# Tuning a helical minibinder against a ferritin-like protein

Our target is a ferritin-like domain-containing protein from Methylorubrum, and the sequence may represent just one domain of it. The site is a largely helical surface, where small glycines and alanines lie among tyrosines and charged side chains.

Here is the target: MSAPGSLKDVYLDEMKDLWSANDQMTRAVQQLSDQASEPKLKQMLQDAVGGIGKHTDILKSLIEENGGTTSPEHCKGMEGLVTEALKHGIKEAPSDGRLRDVQIIAQYQRMSHYGLAGFGSAAAYAKALGKTDQESKLKTAVSEIYKGDEFASRLAESVERAAA

And here is our starting binder, 84 residues long: MNLDEAERLMIEMQARLRRSRRRRRRNGGDDDDEFALIIAYKELQFAFWIFVYPPDDDGYDDEAAAERFESALERFLEFLFSLN

Structure prediction before any mutation:
């Protein structure tokens, strides 16, 4: 019986979409970091840039391992999310630094959740294709995105409470 | 619904998404509609992920995961058809 080539196509397409999405997210997060007021938020966003780069390197490696071309396809989903993030976090951001930080965190989390859906489904595709080592790498990326999102939530709560 | 069926549906939905996006590019489709379609597809992918990796809870979680996937699939298809 032949390999499930159609599911492999779905898998490859998702990883290429995520690669483009991560490149766009990196640029957006760098700009949001520049606008952040709280030092902890600035550091979190700077650390996130590194983490996104690590996940992108994993995607490139996996695409190549599966015989795919290493050219990214433009991700329209993340393009829309980036447009919203730069609008609310920079162009139309509140002048108050704490309100701006809350907006920046919210926008970062929206982009991160796009990645969770993508990396999570990619892990599921890898599992269905019997690619155990690839599944493991993608699940690690999911865990790292989730931890970053959890930290962002705690930081948002802290920034909101400090309004005294 | 079982996992083999869900996998087959994900293959079909990706093919439908690709066809719809090609048609819309040729016909000058609205960017806001394309963004919304892609987000609906991401919701379907998220539901598929949870279906494959359900939480620890028994009974409800298996049926709830299948229902969530079926609901996400229906919403994606309804959106896709509305753009015809």
């Amino acid at each position: 019986m032949s390999a499930p080539g159609s599911l492999k196509d779905v898998y490859l397409d998702e990883m290429k979409d995520l690669w483009s999405a991560n490149d766009q997210m990196t640029r957006a997060v760098q700009q949001l970091s520049d606008q952040a007021s709280e030092p902890k938020l600035k550091q979190m966003l700077q650390d996130a840039v590194g983490g996104i780069g690590k996940h992108t390197d994993i995607l490139k490696s996996l695409i190549e391992e599966n015989g795919g071309t290493t050219s990214p396809e433009h991700c329209k989903g993340m393009e829309g999310l980036v447009t919203e993030a730069l609008k609310h976090g920079i162009k139309e951001a509140p002048s108050d630094g704490r309100l701006r930080d809350v907006q920046i965190i919210a926008q970062y989390q929206r982009m991160s959740h796009y990645g969770l859906a993508g990396f999570g489904s990619a892990a599921a595709y890898a599992k269905a294709l019997g690619k155990t080592d690839q599944e493991s790498k993608l699940k690690t990326a999911v865990s790292e995105i989730y931890k970053g999102d959890e930290f962002a939530s705690r930081l948002a709560e802290s920034v909101e409470r400090a309004a005294a | 619904m079982n996992l083999d069926e869900a996998e087959r549906l994900m293959i079909e939905m990706q093919a439908r998404l690709r066809r719809s996006r090609r048609r819309r590019r040729r016909n000058g489709g609205d960017d806001d509609d394309e963004f919304a379609l892609i987000i609906a597809y991401k919701e379907l992918q998220f539901a598929f992920w949870i279906f494959v990796y359900p939480p620890d809870d028994d009974g409800y979680d298996d049926e709830a995961a299948a229902e969530r996937f079926e609901s996400a699939l229906e919403r994606f298809l309804e959106f896709l058809f509305s753009l015809n």

The binder meets the site with its first two helices and the loop after the second. Keep in mind that every structure and binding effect we discuss is predicted by computer, and none is measured. Each mutant is made from the best design so far, which we call the incumbent, and is compared with it.

## 1. Lys42Asn

We begin in the binder's second helix, where Lys42 forms salt bridges with the target's Glu14 and Asp17 and rests against its Tyr114. When we examine Lys42Asn, predicted binding is diminished, so we keep the lysine.

Asparagine stays against Tyr114 and hydrogen-bonds to its backbone, but the salt bridges are gone and the binder shifts. Binder Phe35 trades target Gly77 for Glu84, binder Glu43 picks up target His113, and the first helix lets go of target Leu7 and Val10. These new contacts apparently cannot make up for the lost charge pairing.

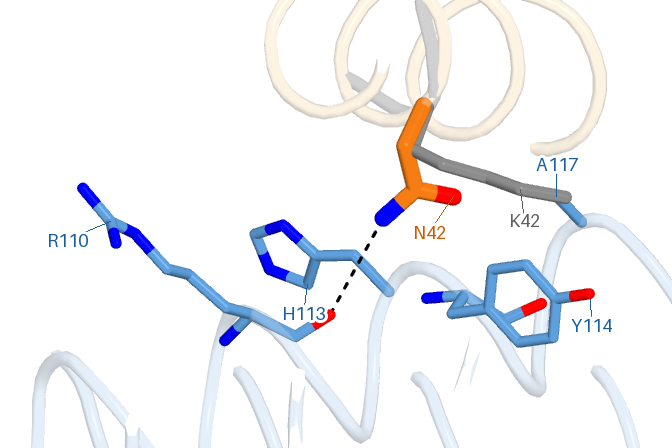
Lys42Asn near target Arg110, His113, Tyr114 and Ala117, with the old binder laid onto the new pose, the old side chain gray, the new one orange and target residues blue. These views use one predicted model apiece and draw its polar contacts as dashes; the discussion ignores those that don't recur across predictions.

## 2. Leu3Gln

Leu3, near the start of the binder's first helix, has no lasting contact with the target. Following Leu3Gln, the binder is predicted to bind about as strongly as before. Glutamine makes no steady contact either, which probably explains the indifference. The incumbent stays.

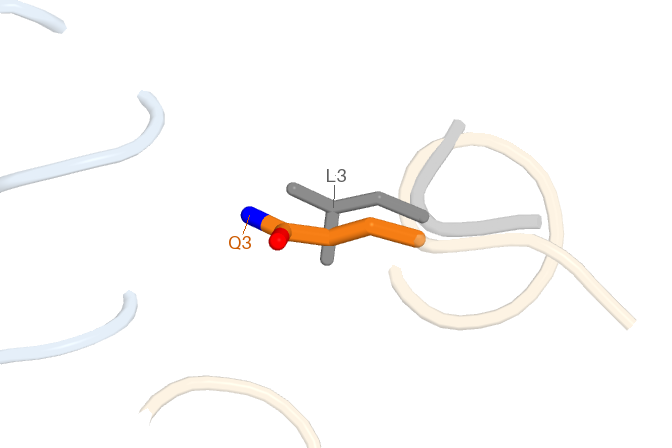
Leu3Gln, with no target residue near enough to draw.

## 3. Phe48Leu

Back in the second helix, the binder's Phe48 lies against target Ala124 and Tyr125. With Phe48Leu in place, the binder is predicted to underperform the incumbent by a wide margin.

The mutant has no reliable modelled pose, so we cannot read its contacts. Leucine is still hydrophobic, but it is smaller and lacks a flat ring, and this patch may need that broad aromatic face. We keep Phe48.

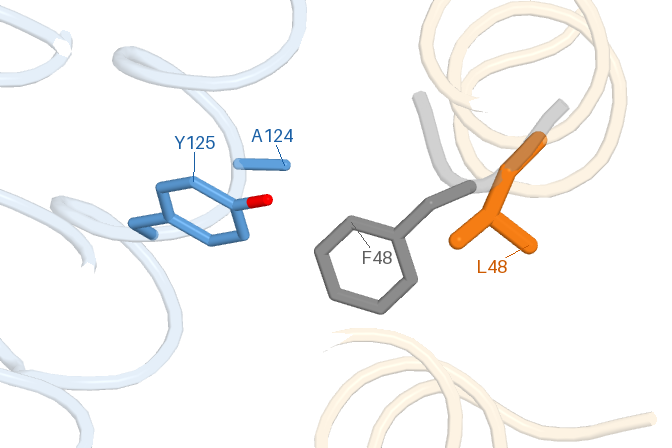
Phe48Leu with target Ala124 and Tyr125.

## 4. Gln14Ile

The binder's Gln14, in the first helix, touches target Val10 and hydrogen-bonds to target Asp13. Put Gln14Ile on the binder, and predicted binding is sharply down against the incumbent.

Isoleucine keeps the Val10 contact, and binder Arg18 now also presses against Asp13, but the hydrogen bond from position 14 disappears. The likely trouble is that a carboxylate now faces a hydrocarbon with no donor to offer it. We discard this mutation.

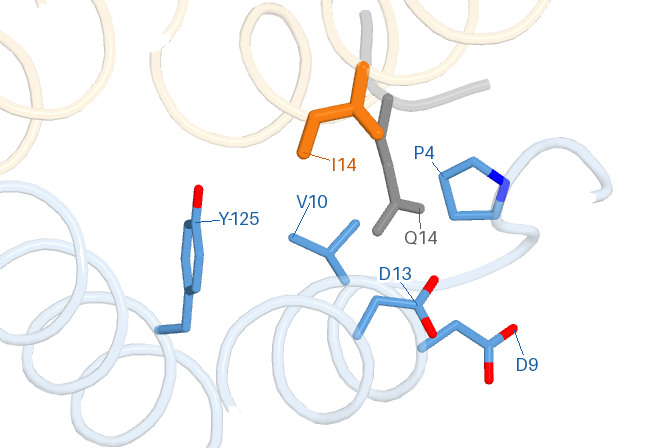
Gln14Ile with target Pro4, Asp9, Val10, Asp13 and Tyr125.

## 5. Ile50Lys

Ile50 sits late in the binder's second helix and makes no consistent contact with the target. Benchmarked against the incumbent, the Ile50Lys mutant ranks far higher for predicted binding, and it becomes our new incumbent.

The lysine hydrogen-bonds to target Tyr146. Its long, flexible side chain seems to reach a polar partner that isoleucine cannot use, although one hydrogen bond may not be the whole explanation for so large a gain.

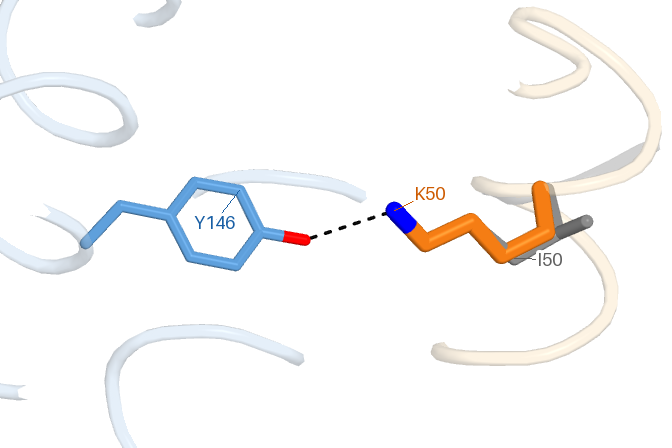
Ile50Lys with target Tyr146.

## 6. Ile11Ala

In the first helix, the binder's Ile11 nestles against target Ser6 and Leu7. We compare Ile11Ala with the incumbent, which now carries Lys50, and the computed outcome is negative for binding.

Alanine only grazes target Gly5 and Val10. A methyl group is presumably too small to fill the space where the target's opening loop runs into a helix, so Ile11 stays.

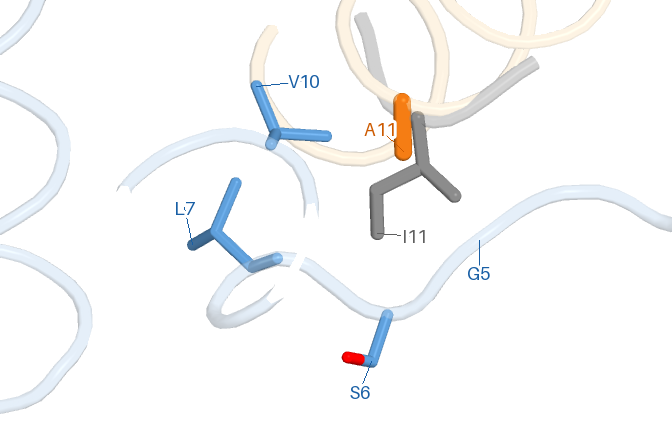
Ile11Ala with target Gly5, Ser6, Leu7 and Val10.

## 7. Arg21Trp

Further along that helix, the binder's Arg21 just brushes target Glu73 and Lys76. Here we examine Arg21Trp, and binding is predicted to be diminished.

Tryptophan makes only glancing contact with Lys76. Such faint contacts do not really explain the loss, though a large hydrophobic ring may be poorly suited to this charged rim. We keep the arginine.

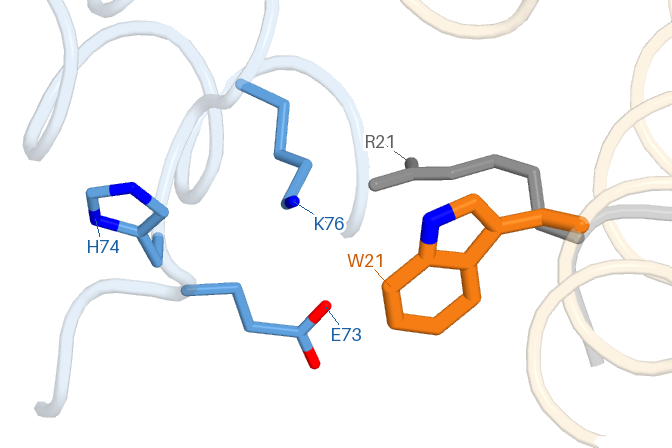
Arg21Trp with target Glu73, His74 and Lys76.

## 8. Arg18Tyr

The binder's Arg18, also in the first helix, forms a salt bridge with target Asp13. Following Arg18Tyr, predicted binding is about as strong as before.

The salt bridge goes, but tyrosine lies against target Met1, Ser2 and Ala3 and hydrogen-bonds to the Met1 backbone. Binder Ala15 also gains target Pro4, and binder Lys42 gains target Ala117. This looks like an even trade of one set of contacts for another, and the incumbent keeps Arg18.

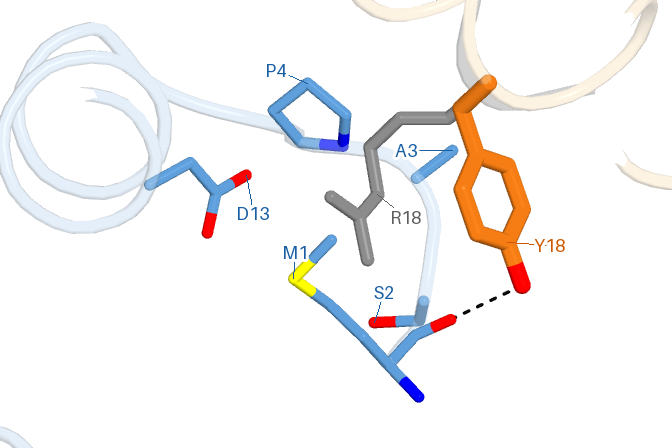
Arg18Tyr with target Met1, Ser2, Ala3, Pro4 and Asp13.

## 9. Lys42Ile

We return to the binder's Lys42, which pairs with target Glu14 and Asp17 and leans on Tyr114. With Lys42Ile in place, the binder is predicted to fall far short of the incumbent.

No dependable pose emerges, so we can only reason from chemistry. Isoleucine has neither the charge nor the reach to engage those carboxylates, and would probably leave them facing a nonpolar surface. Lys42 remains.

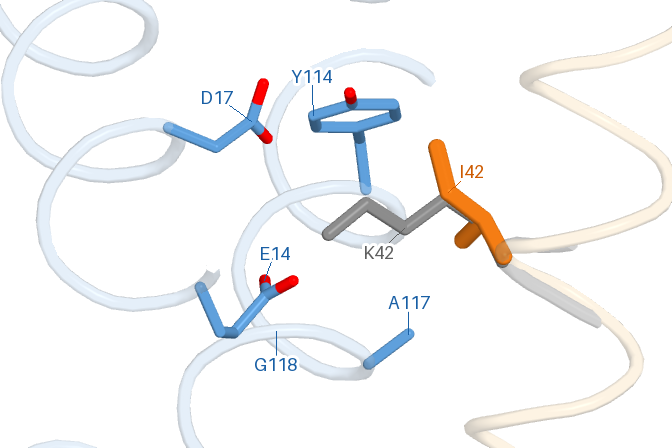
Lys42Ile laid onto the earlier design's pose, with target Glu14, Asp17, Tyr114, Ala117 and Gly118.

## 10. Glu34Gly

Glu34, early in the binder's second helix, makes only light contact with target Lys76. Put Glu34Gly on the binder, and predicted binding is down against the incumbent.

Glycine has no steady contact with the target. So little contact is lost that we should consider other causes: glycine tends to destabilize helices, and the mutation removes a negative charge near a lysine. Either could contribute, and we keep Glu34.

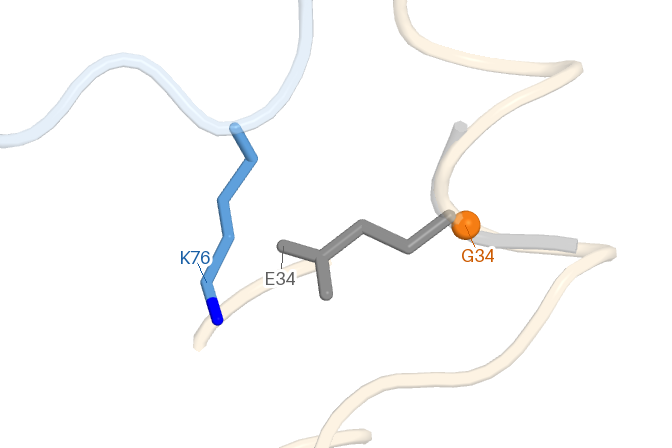
Glu34Gly with target Lys76.

## 11. Gln14His

Now we revisit the binder's Gln14, with its contact to target Val10 and its hydrogen bond to target Asp13. Benchmarked against the incumbent, the Gln14His mutant ranks higher for predicted binding. It takes over, carrying both His14 and Lys50.

Histidine preserves both interactions and also lays its ring against Asp13, while binder Glu34 settles against target Lys76. Compare this with isoleucine, which touches Val10 but cannot hydrogen-bond. The position seems to need a donor, and to benefit when that donor brings extra packing.

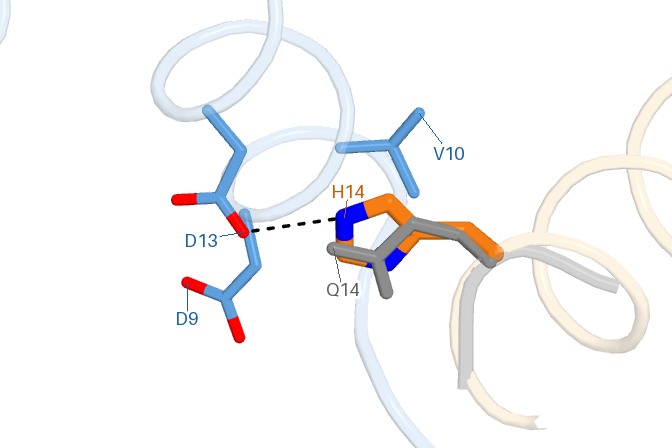
Gln14His with target Asp9, Val10 and Asp13.

## 12. Arg22Ala

The binder's Arg22, in the first helix, has no regular partner on the target. We compare Arg22Ala with the incumbent, and the computed outcome is essentially flat for binding. Alanine finds no partner either, and it suits a helix well, so there is probably little to lose. We leave Arg22 in place.

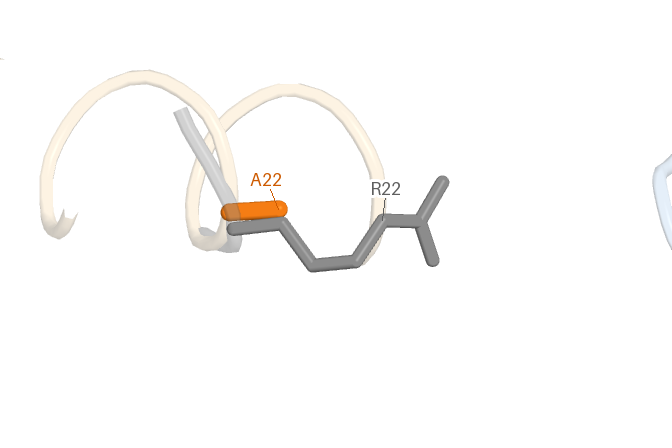
Arg22Ala, with no target residue within drawing range.

## 13. Glu67Arg

Glu67 belongs to the binder's third helix and has no sustained contact with the target. Here we examine Glu67Arg, a charge reversal, and predicted binding is largely unaffected. Arginine also stays clear of the target, suggesting that charge at this spot matters little. The incumbent is unchanged.

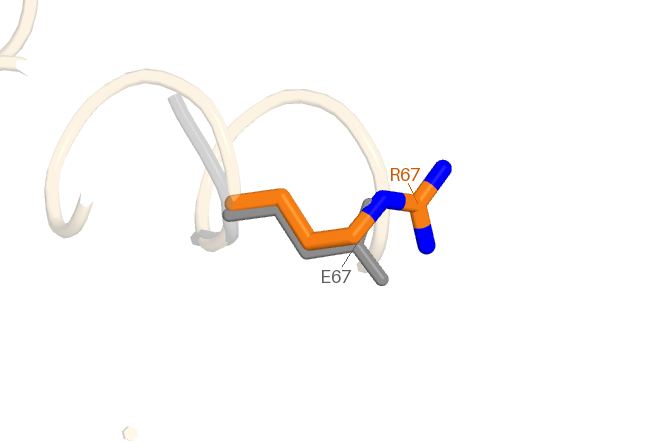
Glu67Arg, with no target residue close enough to show.

## 14. Leu3Gln

The binder's Leu3 still makes no steady target contact, now in a design carrying His14 and Lys50. Following Leu3Gln, the binder is expected to bind about as strongly as before. Glutamine again stays out of the interface, so we see the same behavior in two backgrounds. We retain the leucine.

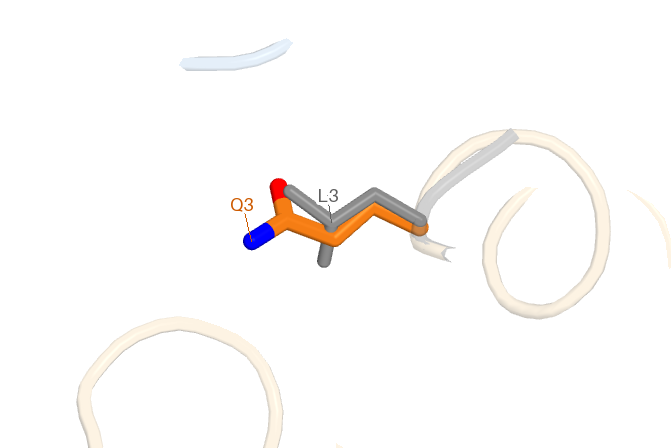
Leu3Gln, again with no target residue near enough to draw.

## 15. Lys42Trp

In the current incumbent, the binder's Lys42 bridges to target Glu14 and Asp17 and lies against Tyr114 and Ala117. With Lys42Trp in place, the binder is predicted to underperform the incumbent badly.

Tryptophan keeps the Tyr114 and Ala117 contacts but forms no salt bridge. Binder Gln45 gains a backbone hydrogen bond with target Ser121 and binder Trp49 reaches target Ala117, while binder Phe35 loses target Leu81. Polar, branched and aromatic replacements have now all fared worse, which points to the missing positive charge as the common cause. Lysine stays.

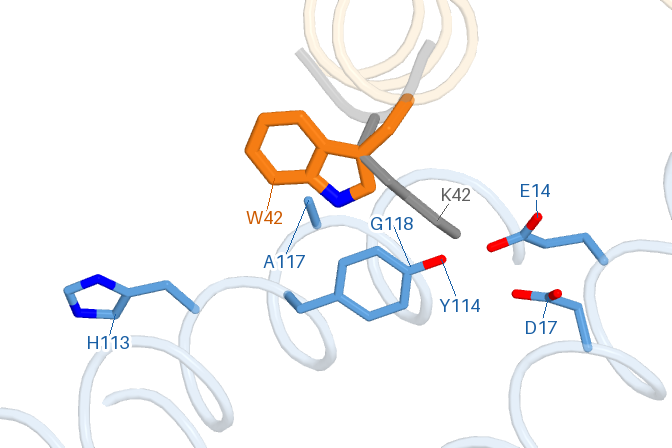
Lys42Trp with target Glu14, Asp17, His113, Tyr114, Ala117 and Gly118.

## What this target wants

Our best design carries Gln14His and Ile50Lys. Its modelled interface is confident, and its predicted binding is far better than that of the starting binder.

Here is its sequence: MNLDEAERLMIEMHARLRRSRRRRRRNGGDDDDEFALIIAYKELQFAFWKFVYPPDDDGYDDEAAAERFESALERFLEFLFSLN

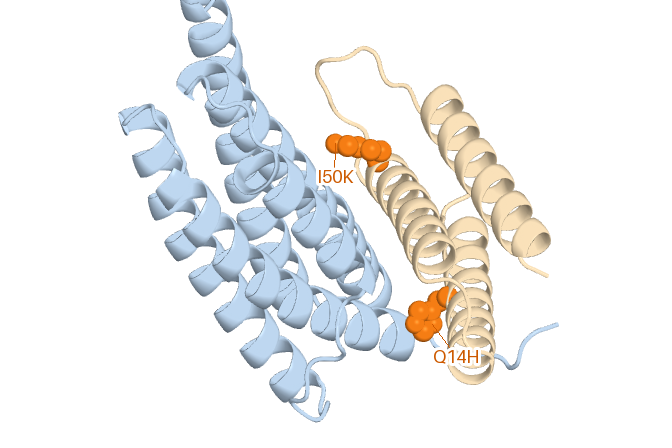
The final complex, with the target pale blue, the binder pale orange and the side chains that differ from the start as orange spheres.

The predictions favor a binder that answers the target's acidic residues. That means a long, positive side chain at binder position 42 for target Glu14 and Asp17, and a hydrogen-bond donor at binder position 14 for target Asp13, with histidine the best of those tried. They also favor lysine at binder position 50, although its hydrogen bond to target Tyr146 is not among the final model's steady contacts, so the reason remains uncertain.

Around these, the models favor substantial hydrophobic side chains: the binder's Phe48 against target Ala124 and Tyr125, and its Ile11 against target Gly5, Ser6 and Leu7. The binder's Phe35, Ile38, Ile39, Phe46, Trp49, Val52 and Tyr53 cover much of the remaining surface, including its glycines and alanines, but none of our mutants tests them.

The predictions argue against removing the charge at binder position 42 or the donor at 14, shrinking 11 or 48, and placing tryptophan at 21 or glycine at 34. Position 18 accepts tyrosine as well as arginine, and the mutations tried at 3, 22 and 67 make little predicted difference.